# Side-chain substitutions in a minibinder against a bacterial antitoxin domain

An arginine on one of the target's helices was the most distinctive residue of this site, approached by acidic, aromatic and aliphatic side chains of the binder. The target was the antitoxin Xre/MbcA/ParS-like toxin-binding domain-containing protein from Pseudomonadota, and its partner was a 93-residue minibinder. All structures and binding effects described here were computed rather than measured.

Target sequence: MYQAHAPKQPSNEPGFILAKATIRAATLLGITGRHLAEVIGSSESTVSRVASGERPLPPESKPGQMAALVVRIYRSLDALVGNDGDQRMRWISSYNDALHAVPKEAMLTPEGLVRVVTYLDGARALA

Starting binder: SNVSLSEAIEILFAGWIFFGISPEEAKAMLKRIRERIKEKGSPKEKEEAIKELKESYKIAKRKKKNAKSEKEKKRFEKQADEAYELLEEVKKS

Structure prediction before any mutation:
Amino acid sequence: MYQAHAPKQPSNEPGFILAKATIRAATLLGITGRHLAEVIGSSESTVSRVASGERPLPPESKPGQMAALVVRIYRSLDALVGNDGDQRMRWISSYNDALHAVPKEAMLTPEGLVRVVTYLDGARALA
Amino acid sequence: SNVSLSEAIEILFAGWIFFGISPEEAKAMLKRIRERIKEKGSPKEKEEAIKELKESYKIAKRKKKNAKSEKEKKRFEKQADEAYELLEEVKKS
């Protein structure tokens, strides 16, 4: 298939918007490209192409579904700690008693990723 | 491989509020969302879209309240206004 000569489109499509949001969220959460690749079930090379804007994350795909959860984690943390990047990074990297896990590590499985999202959604509702 | 209306809304507003998509990207996605709102959808799909628009509105208002500059306050206010306008459009549909 031959799309190579077409200019890269402005990011009008949900998949390109999700790609941009996911990479930015991962950066702000202190997640490396290698870690993000494992979280969303893609290769590091795919994540690199997503980061460069060469490849979308279609929201209906499995990687896109996982990526949307990463964006939701960032959204919920922003509600709890605001623009405090240090506090955000400490939360994601520190053992959490309620989760019985370090959130950054829990995200590496689909079950753990959902648990982190659910925990933050609940914490945000109580705040 | 259809993205639900609520998922499209979530992706747009998260991208717009937090991650700096361009004005052109936002305008195009808002147009696409409005076209989706005019399409016949299930009551459940409508309910989920309303829930997400209310959430996006709340987030934009919070970001406006906490914004550091008048430029950011105006950006977040525009985002809150668009979320509210879409909310009213979904309720009418």

That arginine, Arg75, met Glu10 and Phe18 from the binder's first helix and Glu52 and Ile59 from its third. The binder's second helix lay along the target's Ser11 to Lys20 stretch. Each mutant was built on the best design so far, the incumbent, and compared with it.

## 1. R32I

The R32I mutant was a keeper, predicted to bind the target far better than the start. In the binder's second helix, Arg32 had formed a salt bridge with target Glu13, whereas isoleucine rested against target Pro14. Elsewhere, binder Phe19 gained a backbone hydrogen bond to target Arg24, and binder Glu25 met target Ile17. Covering the nonpolar proline ring was probably worth more than an ion pair competing with water. R32I was carried forward.

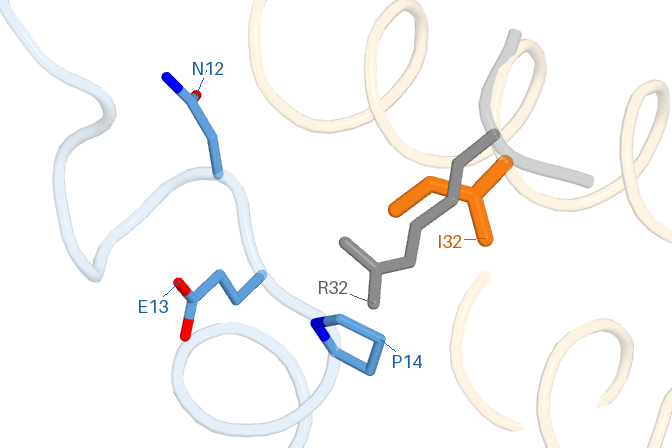
R32I, with the old side chain in gray, the new one in orange, and target Asn12, Glu13 and Pro14 in blue. Dashes in these pictures mark polar contacts in a single prediction; the description keeps to bonds found in a majority of the models.

## 2. E25D

Binding was next examined for E25D, and the predicted result was a large loss relative to the incumbent. Glu25, in the binder's second helix, had touched target Ile17 and paired with Lys20. Aspartate instead lay against target Ser11 and Asn12, hydrogen bonding to the serine. It kept the charge but, being one methylene shorter, apparently lacked the reach. Glu25 stayed.

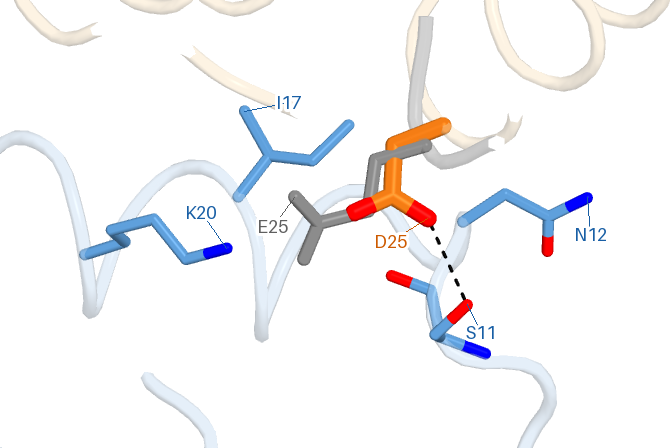
E25D beside target Ser11, Asn12, Ile17 and Lys20.

## 3. E10D/A14L

Judged against the incumbent, E10D/A14L conferred greatly diminished predicted binding. In the binder's first helix, Glu10 had bridged target Arg72 and Arg75, but aspartate paired only with Arg75. Binder Ala14 had grazed target Val71, while leucine pressed against Val71 and Arg75. The backbone hydrogen bond from binder Phe19 to target Arg24 disappeared. Lost reach, crowding or both could have been responsible, and neither substitution was kept.

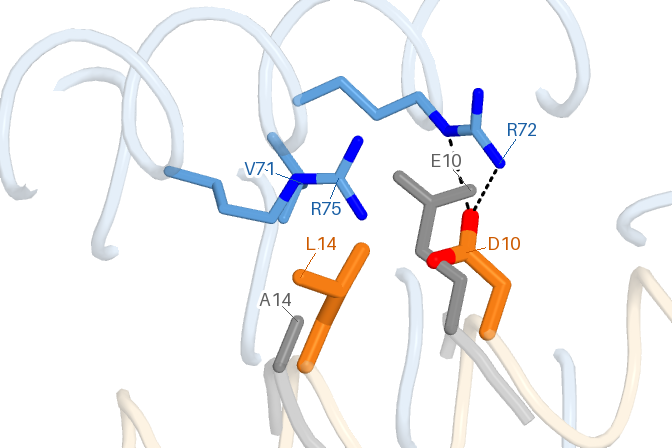
E10D/A14L with target Val71, Arg72 and Arg75.

## 4. I17V/G20D

If I17V/G20D went ahead, the incumbent was expected to remain the better binder. Position 17 in the binder's first helix made no lasting target contact with either side chain, and its loop position 20 only brushed target Arg24 before and after. The contacts did not explain the loss, although the loop may have needed glycine's backbone freedom. The pair was set aside.

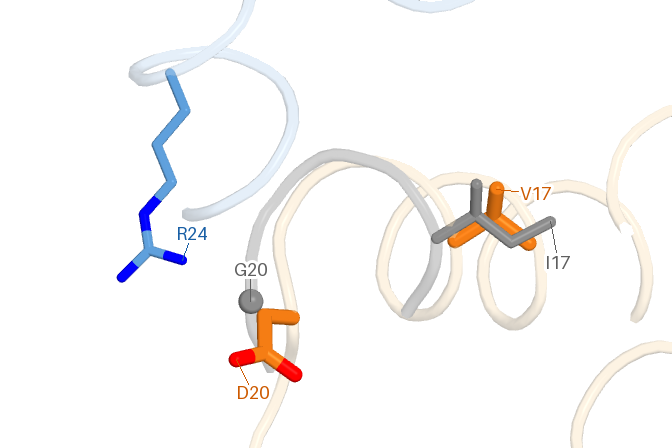
I17V/G20D shown with target Arg24.

## 5. A8L/E10F

The likely effect of A8L/E10F, as modelled, was stronger binding. In the binder's first helix, Leu8 reached target Pro14, where alanine had lacked a steady partner. Binder Phe10 gave up glutamate's salt bridges and lay across target Ala68, Val71, Arg72 and Arg75. Binder Glu7 and Glu52 now paired with target Arg72, and binder Val3 met target Glu60.

An arginine offers methylenes and a flat guanidinium group as well as charge, so it can suit an aromatic neighbor. Both substitutions plausibly buried more nonpolar surface, but their shares could not be separated. Both joined R32I in the incumbent.

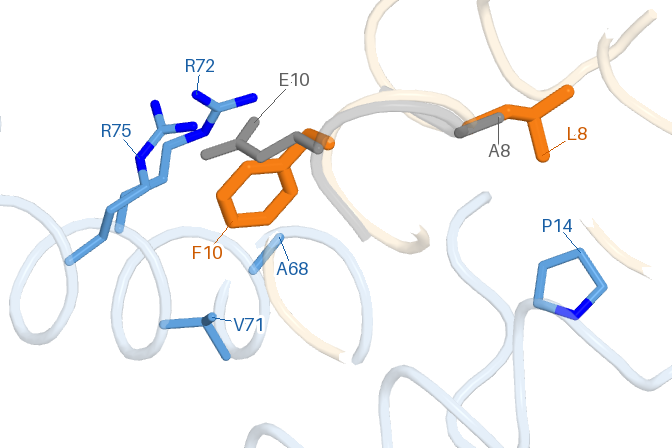
A8L/E10F with target Pro14, Ala68, Val71, Arg72 and Arg75.

## 6. E35D/R62H

The E35D/R62H mutant brought no predicted gain and no loss. Position 35 in the binder's second helix had no regular target partner either way. In its third helix, histidine lost Arg62's salt bridge to target Asp78 and its contact with Ala79, suggesting that these contributed little. The incumbent stood.

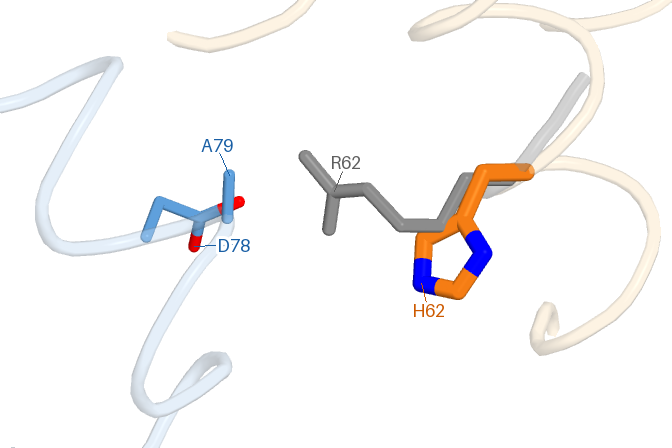
R62H near target Asp78 and Ala79.

## 7. I21V

When binding was computed for I21V, the result was rough parity with the incumbent. At this binder loop position, valine touched target Ile17 as isoleucine had, although binder Ile32 lost contact with target Pro14. The smaller branched side chain seemed sufficient, but Ile21 was retained.

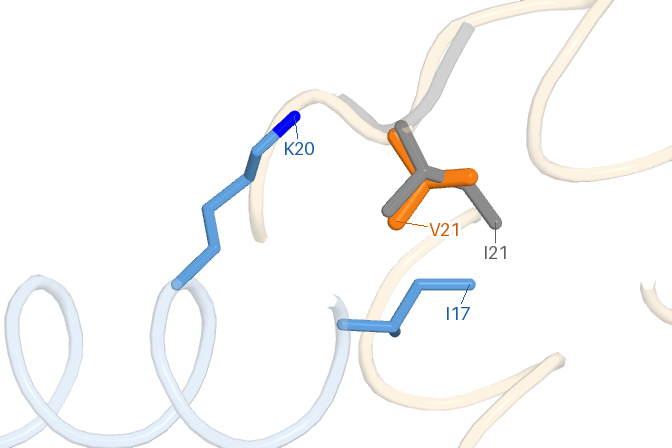
I21V beside target Ile17 and Lys20.

## 8. V3Y/F10G

Set against the incumbent, V3Y/F10G conferred much weaker predicted binding. Binder loop residue 3 shifted from target Pro59 and Glu60 to Pro14 and Pro59. Glycine at binder position 10 abandoned the surface that phenylalanine had covered, and binder Glu7 lost its bridge to target Arg72. Removing the ring and placing glycine in a helix were the likelier causes, though tyrosine could not be cleared. Both were discarded.

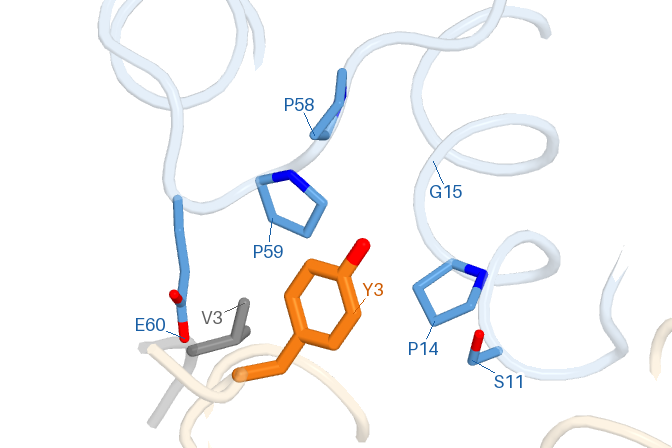
V3Y with target residues including Pro14, Pro58, Pro59 and Glu60.

## 9. E35F

If E35F went ahead, the incumbent was predicted to be roughly matched. Neither glutamate nor phenylalanine engaged the target consistently from this position in the binder's second helix. The added ring presumably had no target surface to bury, and it was not kept.

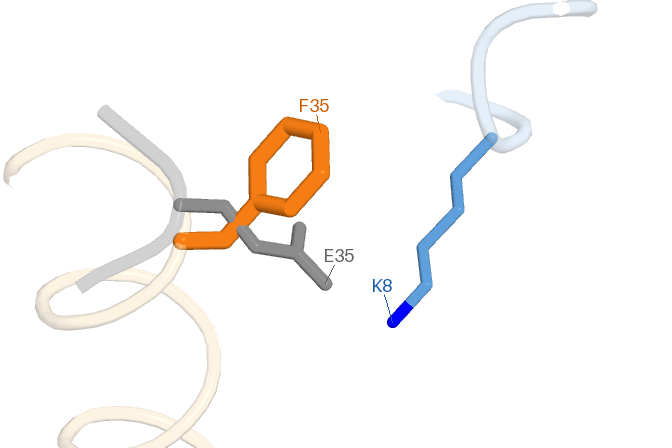
E35F shown with target Lys8.

## 10. F10D/F19A

The expected effect of F10D/F19A was weaker binding. Binder Asp10 formed a salt bridge with target Arg75 but lost the ring's other partners. Further along the first helix, Phe19 had covered target Ala21, Arg24, Ala25 and Tyr74, whereas alanine met only Lys20 and Arg24. Binder Val3 and Glu7 also lost contacts. New hydrogen bonds from binder Phe18 and Lys63 apparently could not offset the lost packing, though neither substitution could be blamed alone. Both phenylalanines stayed.

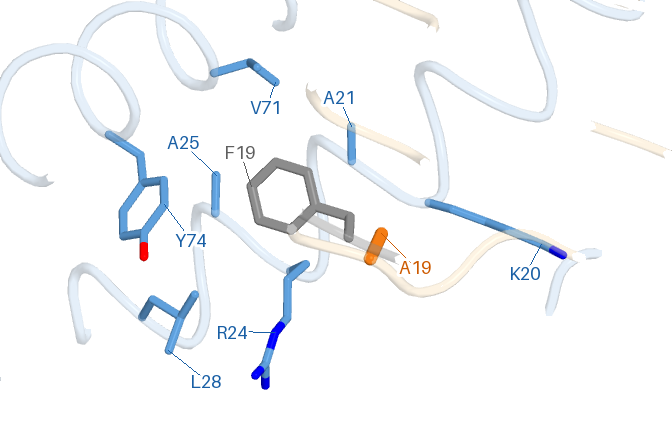
F19A with target residues including Lys20, Ala21, Arg24, Ala25 and Tyr74.

## 11. E7L/E35K

The E7L/E35K mutant came out about level in predicted binding. In the binder's first helix, position 7 exchanged a salt bridge to target Arg72 for nonpolar contact with Pro59, perhaps an even trade. Binder position 35 remained unengaged with its charge reversed. Neither substitution was adopted.

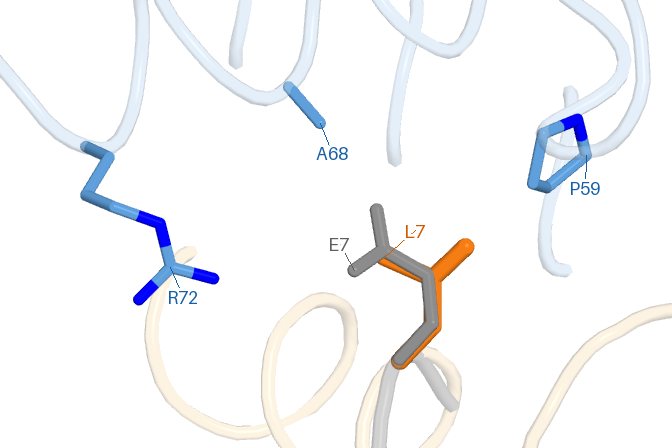
E7L near target Pro59, Ala68 and Arg72.

## 12. V3T/S6A

Binding was modelled for V3T/S6A, and the result was near parity with the incumbent. In the binder's opening loop, threonine kept valine's contact with target Pro59 and hydrogen bonded to Glu60, which valine had simply touched. Their similar shapes probably eased the exchange. Binder position 6, in the first helix, had no stable target contact in either form. The incumbent was unchanged.

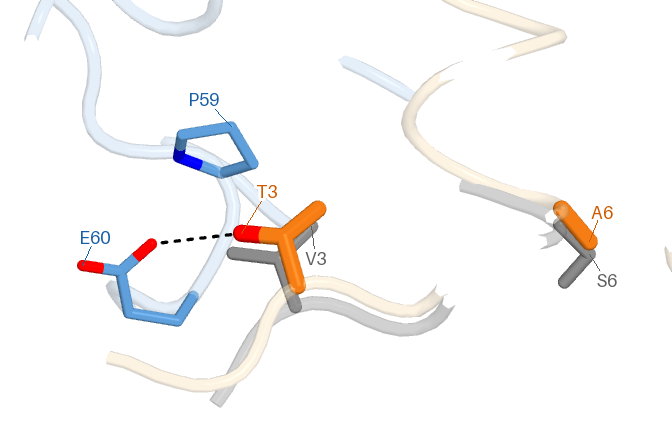
V3T/S6A with target Pro59 and Glu60.

## 13. F18H

Judged against the incumbent, F18H conferred essentially no change in predicted binding. From the binder's first helix, histidine lay against target Tyr74, Arg75 and Asp78, just as phenylalanine had. This partly charged surface seemed to accept a more polar ring. Phe18 remained.

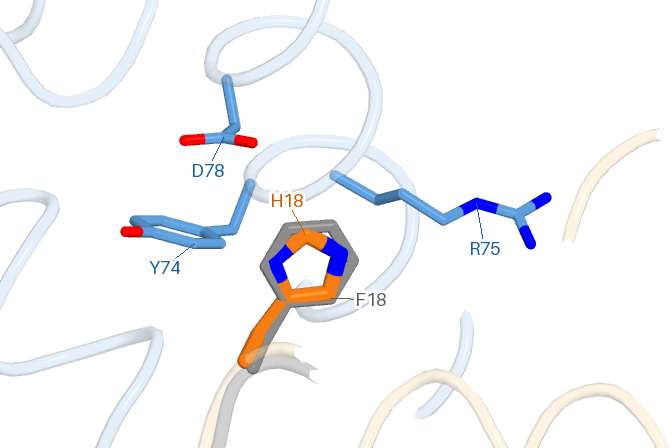
F18H beside target Tyr74, Arg75 and Asp78.

## 14. K63Y

With K63Y in place, the mutant was expected to roughly match the incumbent. Lys63, in the binder's third helix, had formed a salt bridge with target Asp78. Tyrosine leaned on that residue and hydrogen bonded to it, while binder Arg62 lost touch with target Ala79. A neutral donor apparently served about as well as a charged one, and Lys63 stayed.

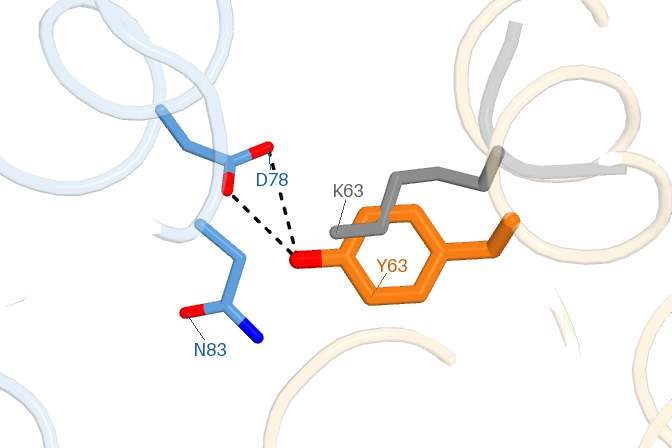
K63Y near target Asp78 and Asn83.

## 15. E55W

The predicted effect of E55W was binding neither clearly stronger nor weaker. In the binder's third helix, glutamate's salt bridge to target Arg124 gave way to an indole lying against Arg75 and Arg124. Binder Arg62 again left target Ala79. The new packing may only have repaid what was lost, and tryptophan was not kept.

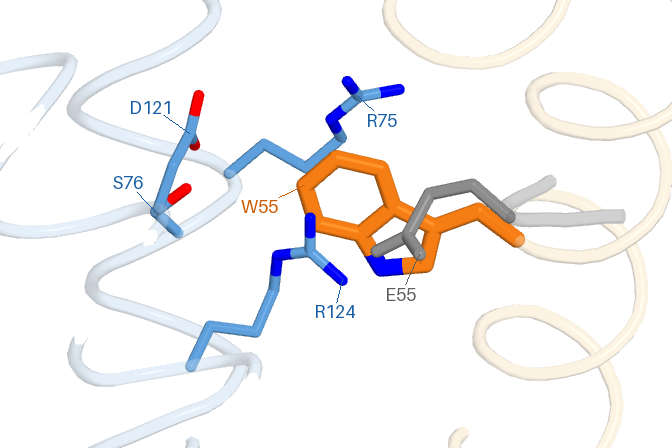
E55W with target Arg75, Ser76, Asp121 and Arg124.

## 16. F18W/R62A

The F18W/R62A mutant showed no real gain or loss in computed binding. Binder Trp18 preserved phenylalanine's contacts and added a hydrogen bond to target Asp78. Binder Ala62 lost arginine's hold on target Asp78 and Ala79, and binder Glu25 slipped off target Ile17. The effects could have been small or could have cancelled. The incumbent held.

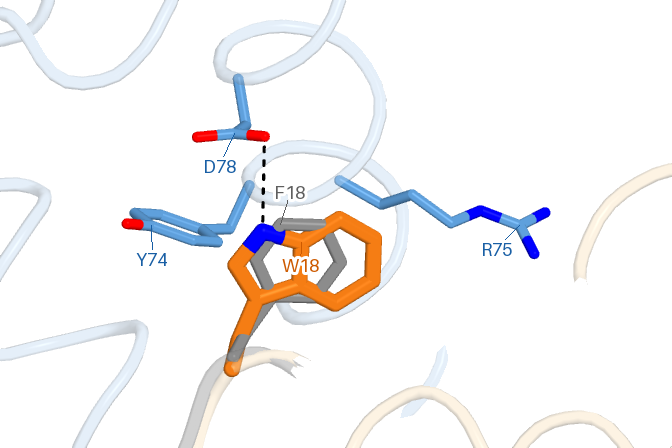
F18W beside target Tyr74, Arg75 and Asp78.

## 17. E25Q/R62E

Binding was examined for E25Q/R62E, and the prediction was approximate parity with the incumbent. Binder Glu25 had paired with target Lys20 but sat near the like charge of target Glu13. Glutamine lost the salt bridge, hydrogen bonded to Glu13 and still touched target Ile17. Target Lys20 gained backbone hydrogen bonds with binder Phe19 and Gly20, while Phe19's bond to target Arg24 lapsed. Binder Glu62 had no steady partner.

Set beside E25D, this suggested that length mattered more than charge at binder position 25. Neither substitution was carried forward.

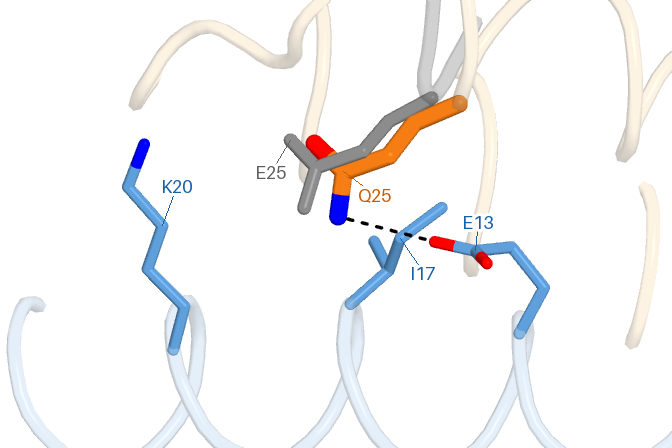
E25Q with target Glu13, Ile17 and Lys20.

## 18. E52M

Compared with the incumbent, E52M left predicted binding about the same. Glu52, in the binder's third helix, had bridged target Arg72 and Arg75, whereas methionine merely skimmed Arg75. Binder Glu7 also lost its pairing with target Arg72. These salt bridges probably offered little net benefit, since charged groups must shed water to pair. Glu52 was left in place.

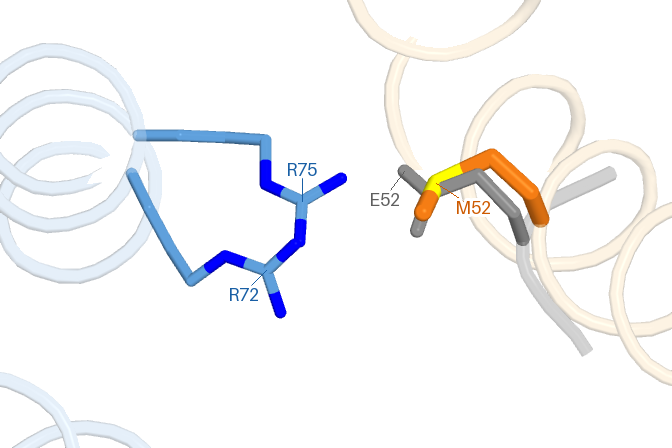
E52M near target Arg72 and Arg75.

## 19. F19I

If F19I went ahead, it was predicted to bind about as well as the incumbent. At the end of the binder's first helix, isoleucine kept contact with target Ala21 and Arg24 and added Lys20, but lost Ala25, Tyr74 and the backbone hydrogen bond. Binder Glu25 also parted from target Ile17. Nonpolar bulk seemed adequate here without a ring, and Phe19 stayed.

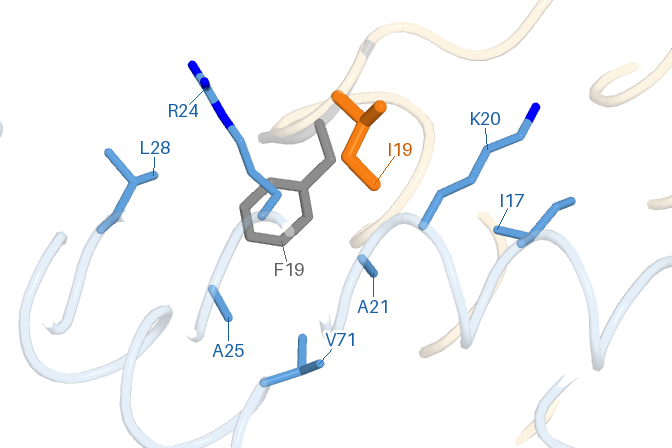
F19I with target residues including Ile17, Lys20, Ala21, Arg24 and Ala25.

## The final design and the target's preferences

The best design overall was A8L/E10F/R32I, predicted to bind far better than the start, with a confidently modelled interface.

Final binder: SNVSLSELIFILFAGWIFFGISPEEAKAMLKIIRERIKEKGSPKEKEEAIKELKESYKIAKRKKKNAKSEKEKKRFEKQADEAYELLEEVKKS

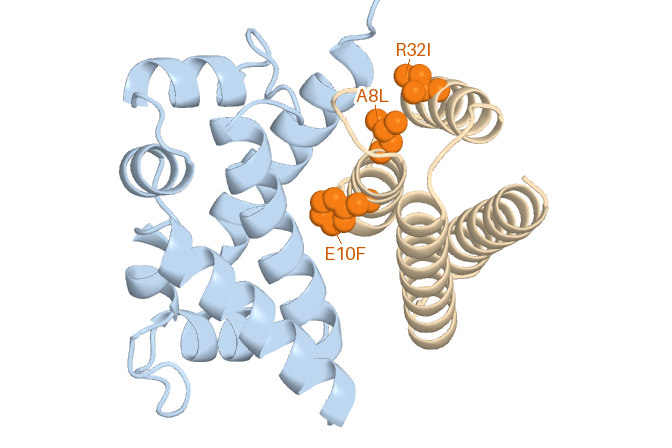
The whole final complex, with the target in pale blue, the binder in pale orange and the side chains that differ from the start as orange spheres.

The predictions favored nonpolar cover for target Pro14, most clearly from isoleucine at binder position 32 and possibly from leucine at 8. They also favored designs with binder Phe10 spread over target Ala68, Val71, Arg72 and Arg75, although that position was never changed alone. Binder Ile11 and Met29, never varied, completed the modelled packing around target Pro14 and Ile17.

Elsewhere on the binder, the predictions accepted several aromatic rings at 18, a large nonpolar side chain at 19, a branched one at 21, and glutamate or glutamine at 25. Salt bridges from binder positions 7, 52, 55, 62 and 63 appeared replaceable, and changes at 35 offered nothing. The predictions argued against shortening binder Glu25 to aspartate and, from paired substitutions, against glycine or aspartate at 10. Binder Tyr3, Leu14, Val17, Ala19 and Asp20 also warranted caution, each having appeared only in a double mutant with weaker predicted binding.